Side-chain changes in a minibinder for a Halomonas zinc-finger protein

The target was a C4-type zinc-finger protein from Halomonas, or possibly one domain of it: MREAPIRPRIPCPHCGTNMRIRKSQGLTPVYREAVFECRNENCGWRAKASIEFTHTIAPSDHPNPTVRLPLVPRLRELALSQAAANA

The starting design was a minibinder of 92 residues: HNFYNMSVREWLAAGKELAAEGREAIRLARASGLTALADLLRDELEDLIKELRKVRDAHRAGTATANEADDVVFIYAINLHGFIGDYEDAVQ

Predicted complex (target, then binder):
């Protein structure tokens, strides 16, 4: 909130120019499809992409039960180690 | 389906705030002499406003969904903030 946000950078793999989104559709709470277009008019590349949340890095304090993503491996290892220590 | 706990009205308000960010970025780019970037920002802002009007008109007609409104805001938040990043890079 207090710091400037990091701006999105989605470089075109053909020319390096930052891409823009032409279409988007959120299909589930964790999955969205989108069409990206290179902003360089001389390149003209367009591609379909998907955007998916794959792993939880920090669990929600107010979880939505329909969102069941695995913990990242480092946190899963830490959680398993903590459970073993408490056993 | 409303995945995002926001109404169409709330998404339209978010879009209005995004448009305000776009207008300020255009002003800054022009003041910095970055006329080509300001023109790109203006074109993208005009597209956002056009799409928000379509969502607002559909909302008034009872045919809009929150997901449709979210999709518009998602597209232009990414695009406008991408152009703002170009401005920030150019002035460093």
């Amino acid at each position: 909130m207090r710091e400037a946000p990091i701006r999105p950078r989605i470089p075109c793999p053909h020319c390096g120019t930052n891409m823009r989104i032409r279409k988007s559709q959120g299909l589930t709470p964790v999955y969205r499809e989108a069409v990206f277009e290179c902003r360089n008019e001389n390149c003209g590349w367009r591609a379909k992409a998907s955007i998916e949340f794959t792993h939880t890095i920090a669990p929600s304090d107010h979880p939505n039960p329909t969102v069941r993503l695995p913990l990242v491996p480092r946190l899963r290892e830490l959680a398993l180690s903590q459970a073993a220590a408490n056993a | 389906h409303n995945f995002y706990n926001m109404s169409v009205r709330e998404w339209l308000a978010a879009g209005k705030e995004l448009a305000a960010e776009g207008r300020e970025a255009i002003r800054l780019a022009r003041a910095s002499g970055l006329t080509a970037l300001a023109d790109l920002l203006r074109d993208e802002l005009e597209d956002l406003i056009k799409e928000l009007r379509k969502v607002r008109d559909a909302h008034r007609a009872g045919t809009a969904t929150a997901n449709e409104a979210d999709d518009v805001v998602f597209i232009y938040a990414i695009n406008l903030h991408g152009f703002i990043g170009d401005y920030e890079d150019a002035v460093q």

The site spanned the target's strands and nearby loops. It combined nonpolar side chains, such as Pro8, Ile21 and Ile51, with the positive charges of Arg7, Arg9, Arg20, Arg32 and Arg39. The binder met it mainly with its third helix, helped by the second helix and a loop near the N terminus. Nothing here was measured experimentally; both the structures and the binding effects were computed. Each mutant carried one mutation in the binder and was compared with the parent sequence, meaning the best design up to that point.

The first mutant had glycine in place of Glu88, a third-helix residue that lay against the target's Arg7 and formed a salt bridge with it. The mutation was predicted to weaken binding, and no reliable bound structure emerged. Glycine cannot pair with arginine and tends to destabilize helices, so either effect may have contributed.

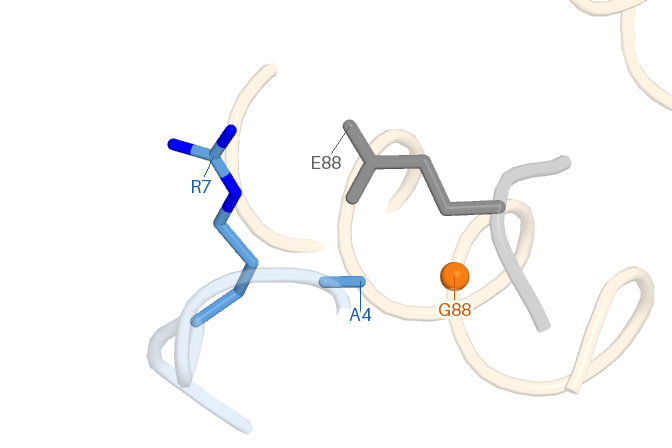
Glycine in place of Glu88 near the target's Ala4 and Arg7, with the old side chain in gray, the new residue in orange and target residues in blue. The close-ups each come from a single predicted structure, whose polar contacts are dashed; the discussion ignores those that don't recur across predictions.

Methionine was tried in place of Phe74, whose ring reached from the third helix to the target's Ile21, Ser24, Arg32 and Ile51. This mutant came out behind in the prediction, with its placement on the target uncertain. Methionine is also hydrophobic, but its thin, flexible chain was probably a poor substitute for a broad, rigid ring.

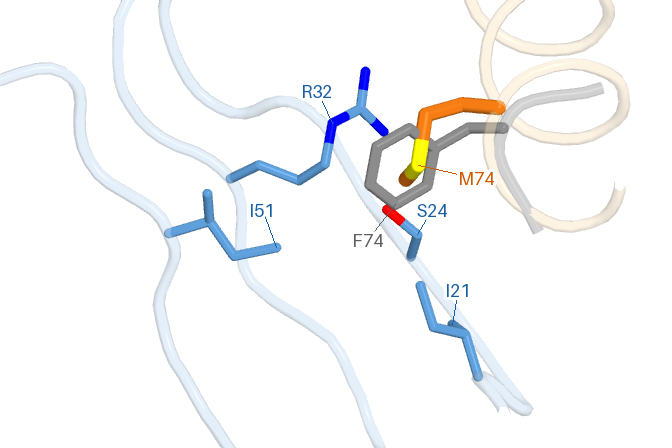
Methionine in place of Phe74, with the target's Ile21, Ser24, Arg32 and Ile51.

Farther along that helix, glutamate went in place of Ile84, which rested against the target's Arg7. The change was computed to be unfavorable. An acid beside an arginine might seem a natural match, but there was no dependable model of the complex to show a pairing, and the cause of the loss remained unclear.

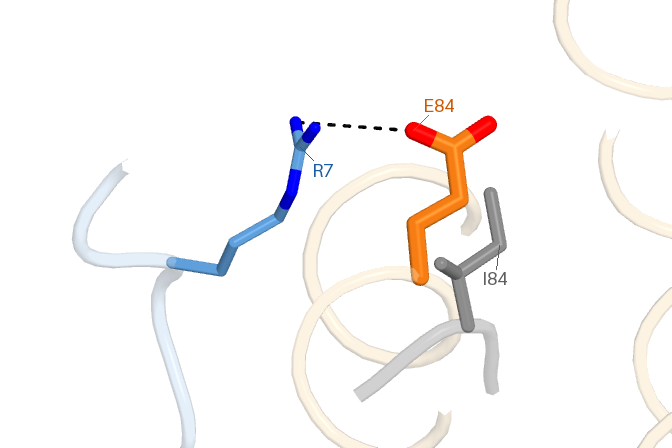
Glutamate in place of Ile84, beside the target's Arg7.

On the second helix, lysine in place of Glu44 reversed the charge of a residue that formed a salt bridge with the target's Arg20. It was predicted to impair binding and left the binder's position unresolved. Repulsion between the lysine and this arginine-rich surface was a plausible cause.

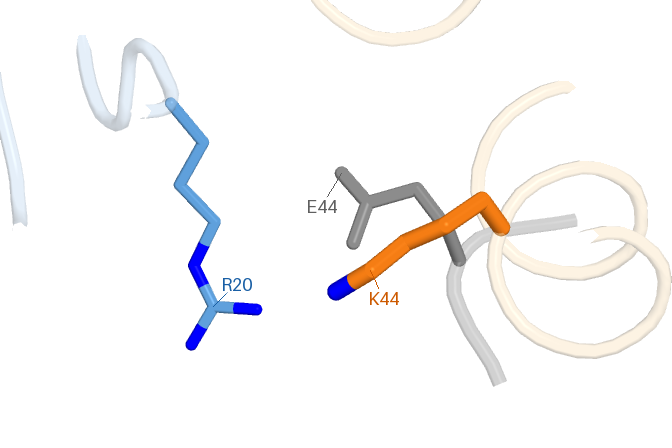
Lysine in place of Glu44, beside the target's Arg20.

The next mutant carried tyrosine in place of His81, a third-helix residue touching the target's Pro8. Predicted binding was about the same, and the parent sequence was kept. The tyrosine touched both Pro8 and Arg7 of the target, while the binder's Ile84 lost its contact with Arg7, so the gain and loss may have canceled.

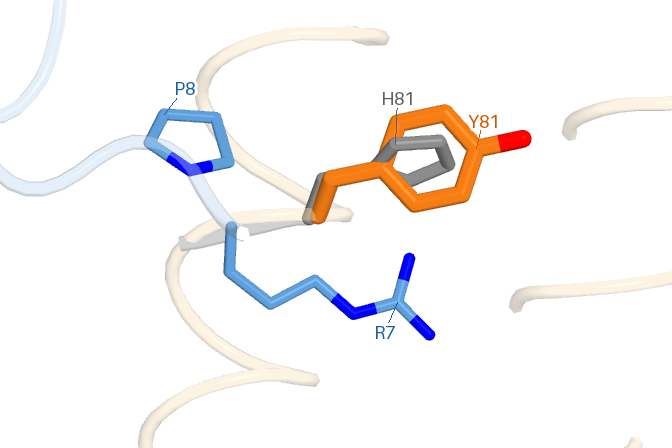
Tyrosine in place of His81, with the target's Arg7 and Pro8.

Asn79, also on the third helix, lay against the target's Arg20 and made a hydrogen bond to the backbone of its Ile21. With valine in place of Asn79, the design came out behind in the prediction and could not be positioned with confidence. Valine's side chain cannot hydrogen-bond to a strand's backbone, which likely cost the binder an anchor.

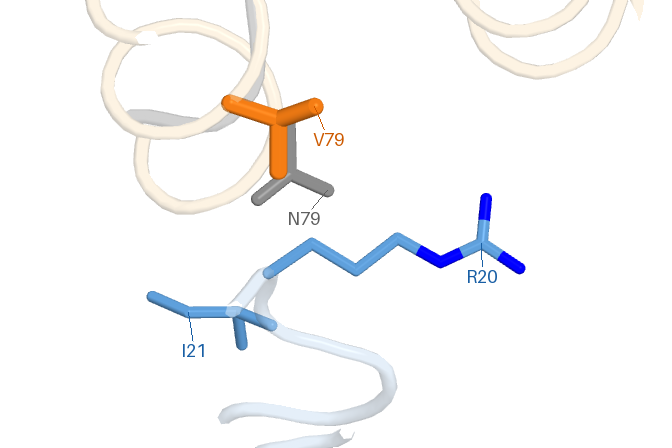
Valine in place of Asn79, superimposed on the parent's pose, with the target's Arg20 and Ile21.

Aspartate in place of Glu44 kept the negative charge that paired with the target's Arg20 but shortened the side chain by one carbon. This was computed to be unfavorable, and the bound arrangement was too uncertain to interpret. Together with the lysine result, it suggested that position 44 needed glutamate's reach as well as its charge.

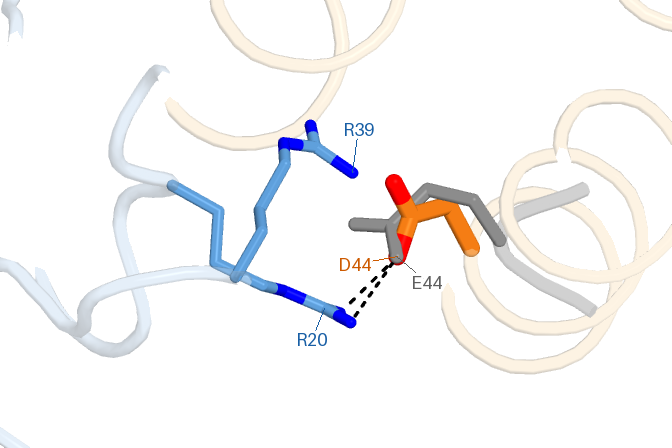
Aspartate in place of Glu44, with the target's Arg20 and Arg39.

Leucine in place of Gly82 added a side chain where the third helix only grazed the target's Pro8, Asn18 and Arg39. The mutation was predicted to weaken binding, and it yielded no trustworthy complex. Glycine may have let the helix approach the target closely, leaving too little room for leucine.

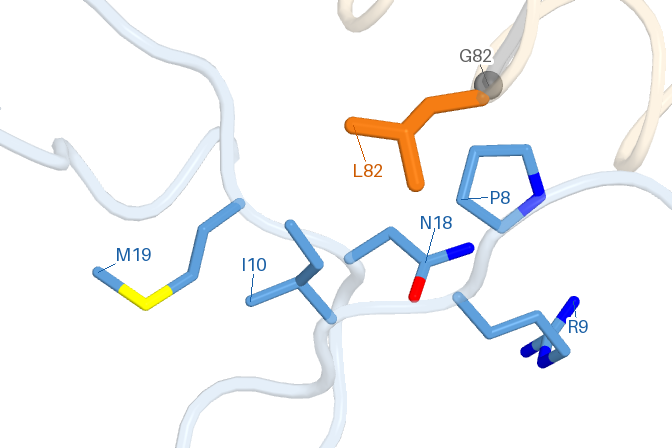
Leucine in place of Gly82, with the target's Pro8, Arg9, Ile10, Asn18 and Met19.

Another mutant had isoleucine in place of Phe74, the ring lying against the target's Ile21, Ser24, Arg32 and Ile51. It came out behind in the prediction, without a well-defined binding mode. Since neither a flexible nor a branched hydrophobic residue matched phenylalanine, the size and flat shape of the ring probably mattered.

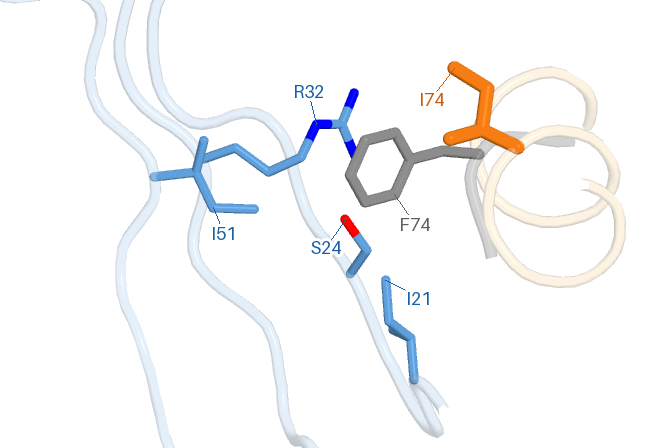
Isoleucine in place of Phe74, with the target's Ile21, Ser24, Arg32 and Ile51.

One helical turn away, phenylalanine went in place of Ile78, which touched the target's Pro8 and Ile21. This mutation was predicted to strengthen binding greatly, and the mutant became the parent sequence. The ring kept those contacts and also reached the target's Ile10 and Phe36. It appeared to fill a hydrophobic recess between loop and strands that isoleucine had only partly occupied.

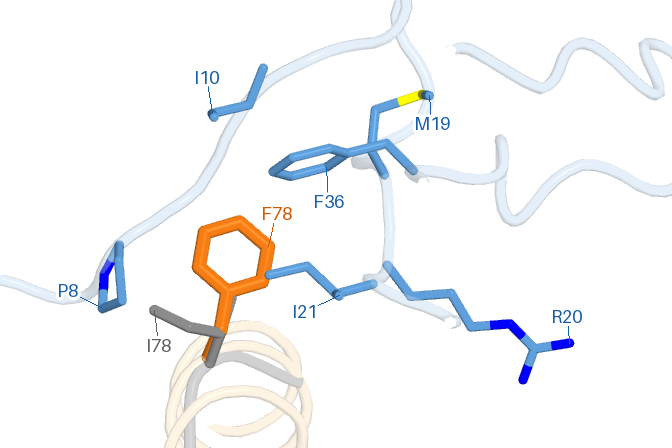
Phenylalanine in place of Ile78, with the target's Pro8, Ile10, Met19, Arg20, Ile21 and Phe36.

In this new parent, Asp86 on the third helix formed salt bridges with the target's Arg9 and Arg39 and a hydrogen bond with its Asn18. Asparagine in place of Asp86, similar in shape but uncharged, was computed to be strongly unfavorable. It made only a hydrogen bond to Arg9, and the binder's Phe78 and His81 lost contact with the target's Pro8. New salt bridges from the binder's Glu21 and Asp47 to the target's Arg7 and Arg20, respectively, did not compensate. The charge at position 86 probably helped seat the helix against the target's loop.

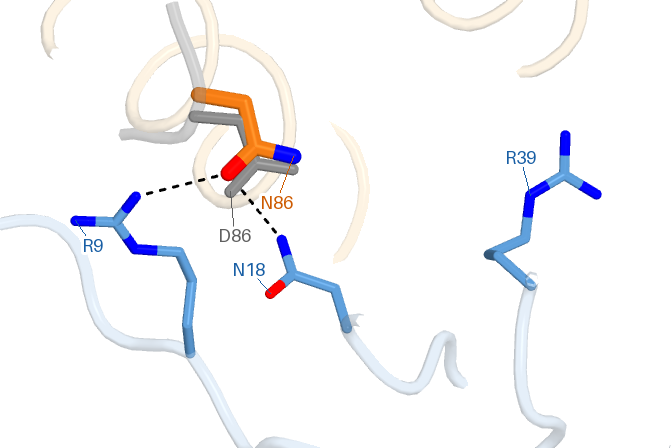
Asparagine in place of Asp86, with the target's Arg9, Asn18 and Arg39.

Leucine was then tried in place of Phe83, a third-helix residue leaning on the target's Arg39. The mutant came out ahead in the prediction and became the parent sequence, retaining Phe78. Leucine still touched Arg39, but that arginine now formed its salt bridge with the binder's Glu44 instead of Asp86. The smaller nonpolar side chain may have allowed it to settle into a more favorable position.

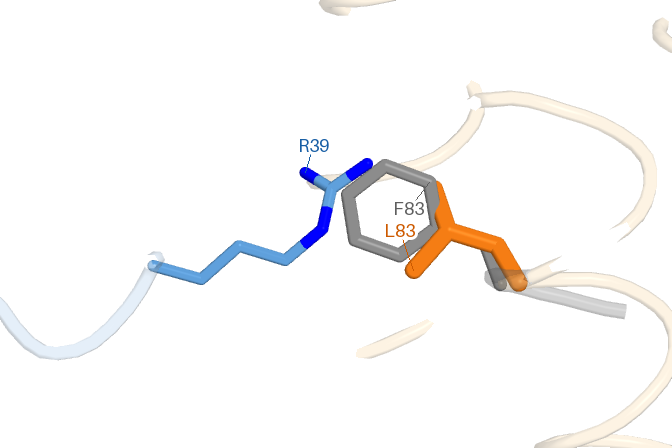
Leucine in place of Phe83, beside the target's Arg39.

Threonine in place of Ile75 put a hydroxyl group where the third helix met the target's Ile21, Lys23 and Ser24. The prediction showed little change, so isoleucine stayed. Threonine kept the contact with Ile21, gave up Lys23 and formed a hydrogen bond with Ser24. That bond may have roughly repaid the lost packing.

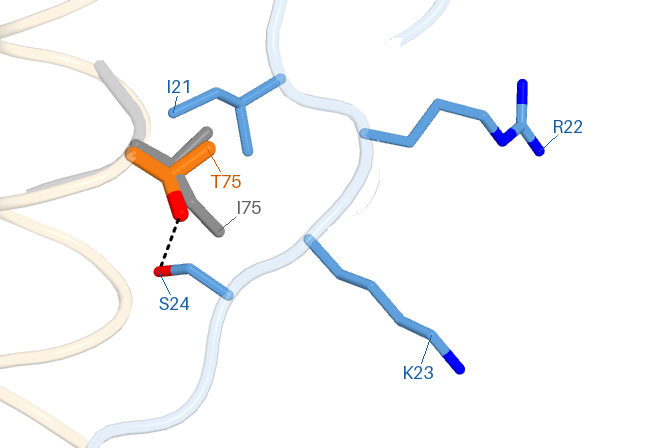
Threonine in place of Ile75, with the target's Ile21, Arg22, Lys23 and Ser24.

On the second helix, proline went in place of Leu40, which only brushed the target's Arg39. The mutation was computed to be about neutral and was not carried forward. Proline's contact with Arg39 was just as faint, suggesting that the position contributed little to the interface. Proline often disrupts helices, but no such cost was evident in this comparison.

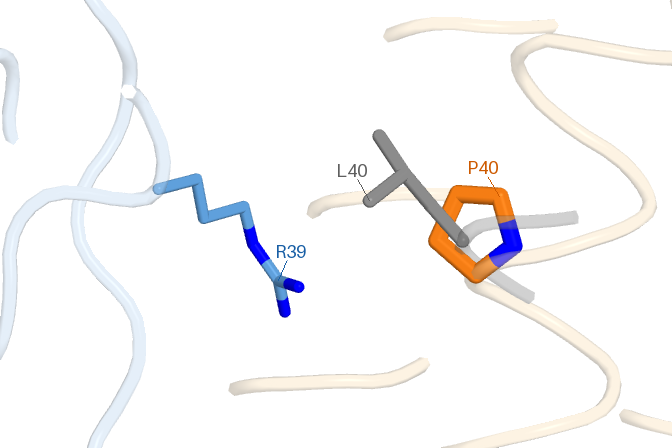
Proline in place of Leu40, near the target's Arg39.

Tyrosine in place of Asp70 changed a third-helix residue that formed a salt bridge with the target's Arg32. It was predicted to improve binding, and it joined Phe78 and Leu83 in the parent sequence. The tyrosine lay against Arg32, which also gained a hydrogen bond from the binder's Tyr4. Because the binder's Asp71 still paired with that arginine, a ring alongside it was probably more useful than another acid.

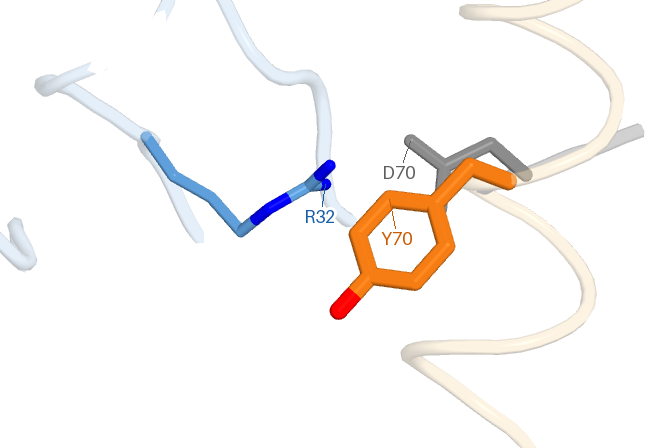
Tyrosine in place of Asp70, beside the target's Arg32.

Phenylalanine in place of Leu40 enlarged the second-helix residue that skimmed the target's Arg39. This mutant came out roughly level in the prediction, and the parent sequence stood. Even the larger ring hardly reached Arg39, which, like the proline result, pointed to a position on the fringe of the interface.

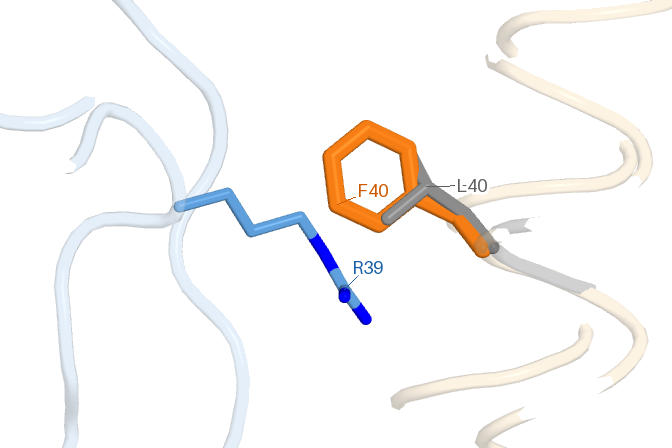
Phenylalanine in place of Leu40, near the target's Arg39.

In the binder's N-terminal loop, glutamine went in place of Phe3, whose ring lay along the target's Gly26, Leu27, Thr28 and Pro29. The change was predicted to impair binding. Glutamine found no lasting contact, and the binder also lost the hydrogen bond from Tyr4 to the target's Arg32, along with the packing of Asp71 and Phe74 against the target's Gln25 and Ile51, respectively. The ring seemed to steady this whole end of the interface.

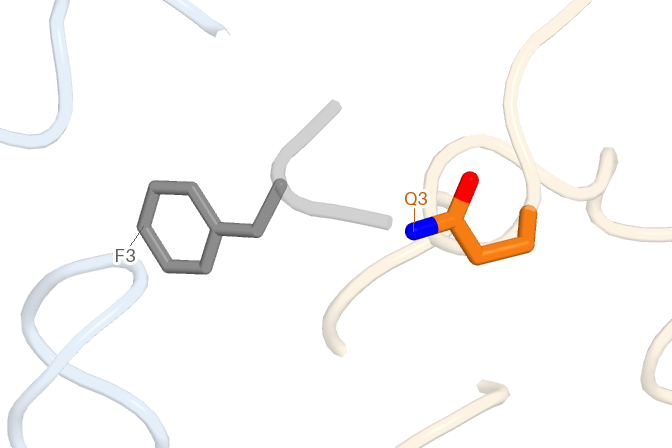
Glutamine in place of Phe3, with the parent binder superimposed on the mutant's pose.

Aspartate in place of Leu83 put a negative charge where a nonpolar side chain had rested on the target's Arg39. The mutant came out behind in the prediction, and leucine was retained. Yet the aspartate formed a salt bridge with Arg39, the binder's Asn79 gained a backbone hydrogen bond to the same arginine, and its Asp71 gained contact with the target's Ser24. These contacts did not explain the outcome. The cost of stripping water from a charge, or aspartate's weaker tendency to form helices, may have outweighed them.

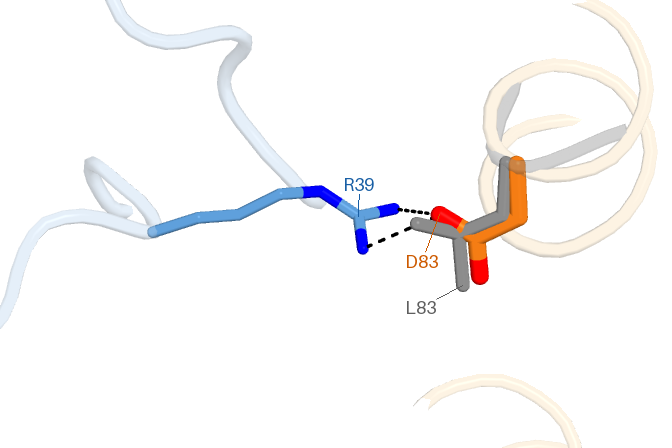
Aspartate in place of Leu83, beside the target's Arg39.

The best design overall had tyrosine in place of Asp70, phenylalanine in place of Ile78 and leucine in place of Phe83. It came out far ahead of the starting design in the prediction, and its interface was modeled with confidence.

Its sequence was: HNFYNMSVREWLAAGKELAAEGREAIRLARASGLTALADLLRDELEDLIKELRKVRDAHRAGTATANEAYDVVFIYAFNLHGLIGDYEDAVQ

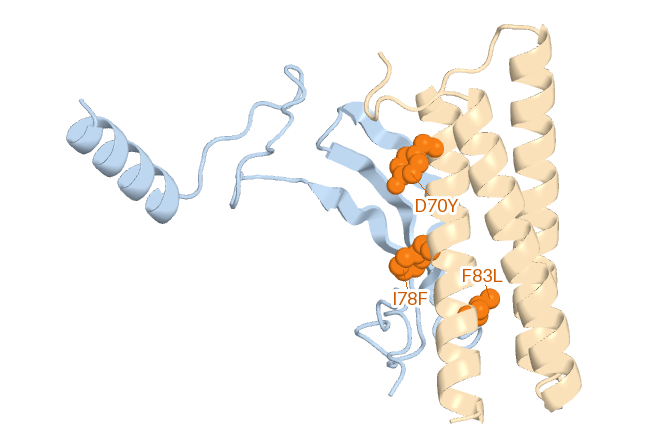
The whole final complex, with the target in pale blue, the binder in pale orange and the side chains that differ from the start as orange spheres.

Against this target, the predictions favored a helix with aromatic rings at the center of its binding face. The binder's Phe74 covered the target's strands around Ile21 and Ile51, while its Phe78 reached the target's Ile10 and Phe36. Toward one end, the binder's Phe3 lay along the target from Gly26 to Pro29, and its Tyr70 sat against the target's Arg32. The predictions also favored asparagine at binder position 79 for its hydrogen bond to the target's backbone, glycine at 82, and a medium-sized nonpolar residue, leucine, at 83.

Around that center, they favored acids placed to reach the target's arginines: Glu44 for Arg20 and Arg39, Asp86 for Arg9, and Glu88 for Arg7. The binder's Asp71 and Asp89 also formed salt bridges but were never varied, while positions 40, 75 and 81 tolerated the replacements tried. The changes to avoid, by these predictions, were removing the rings at 3 or 74, adding bulk at 82, giving up the polar side chain at 79, and shortening, neutralizing or reversing a well-placed acid. Nor did every nearby arginine call for another negative charge: at binder positions 70, 83 and 84, an uncharged side chain with a good packing surface was computed to be more favorable than an acid.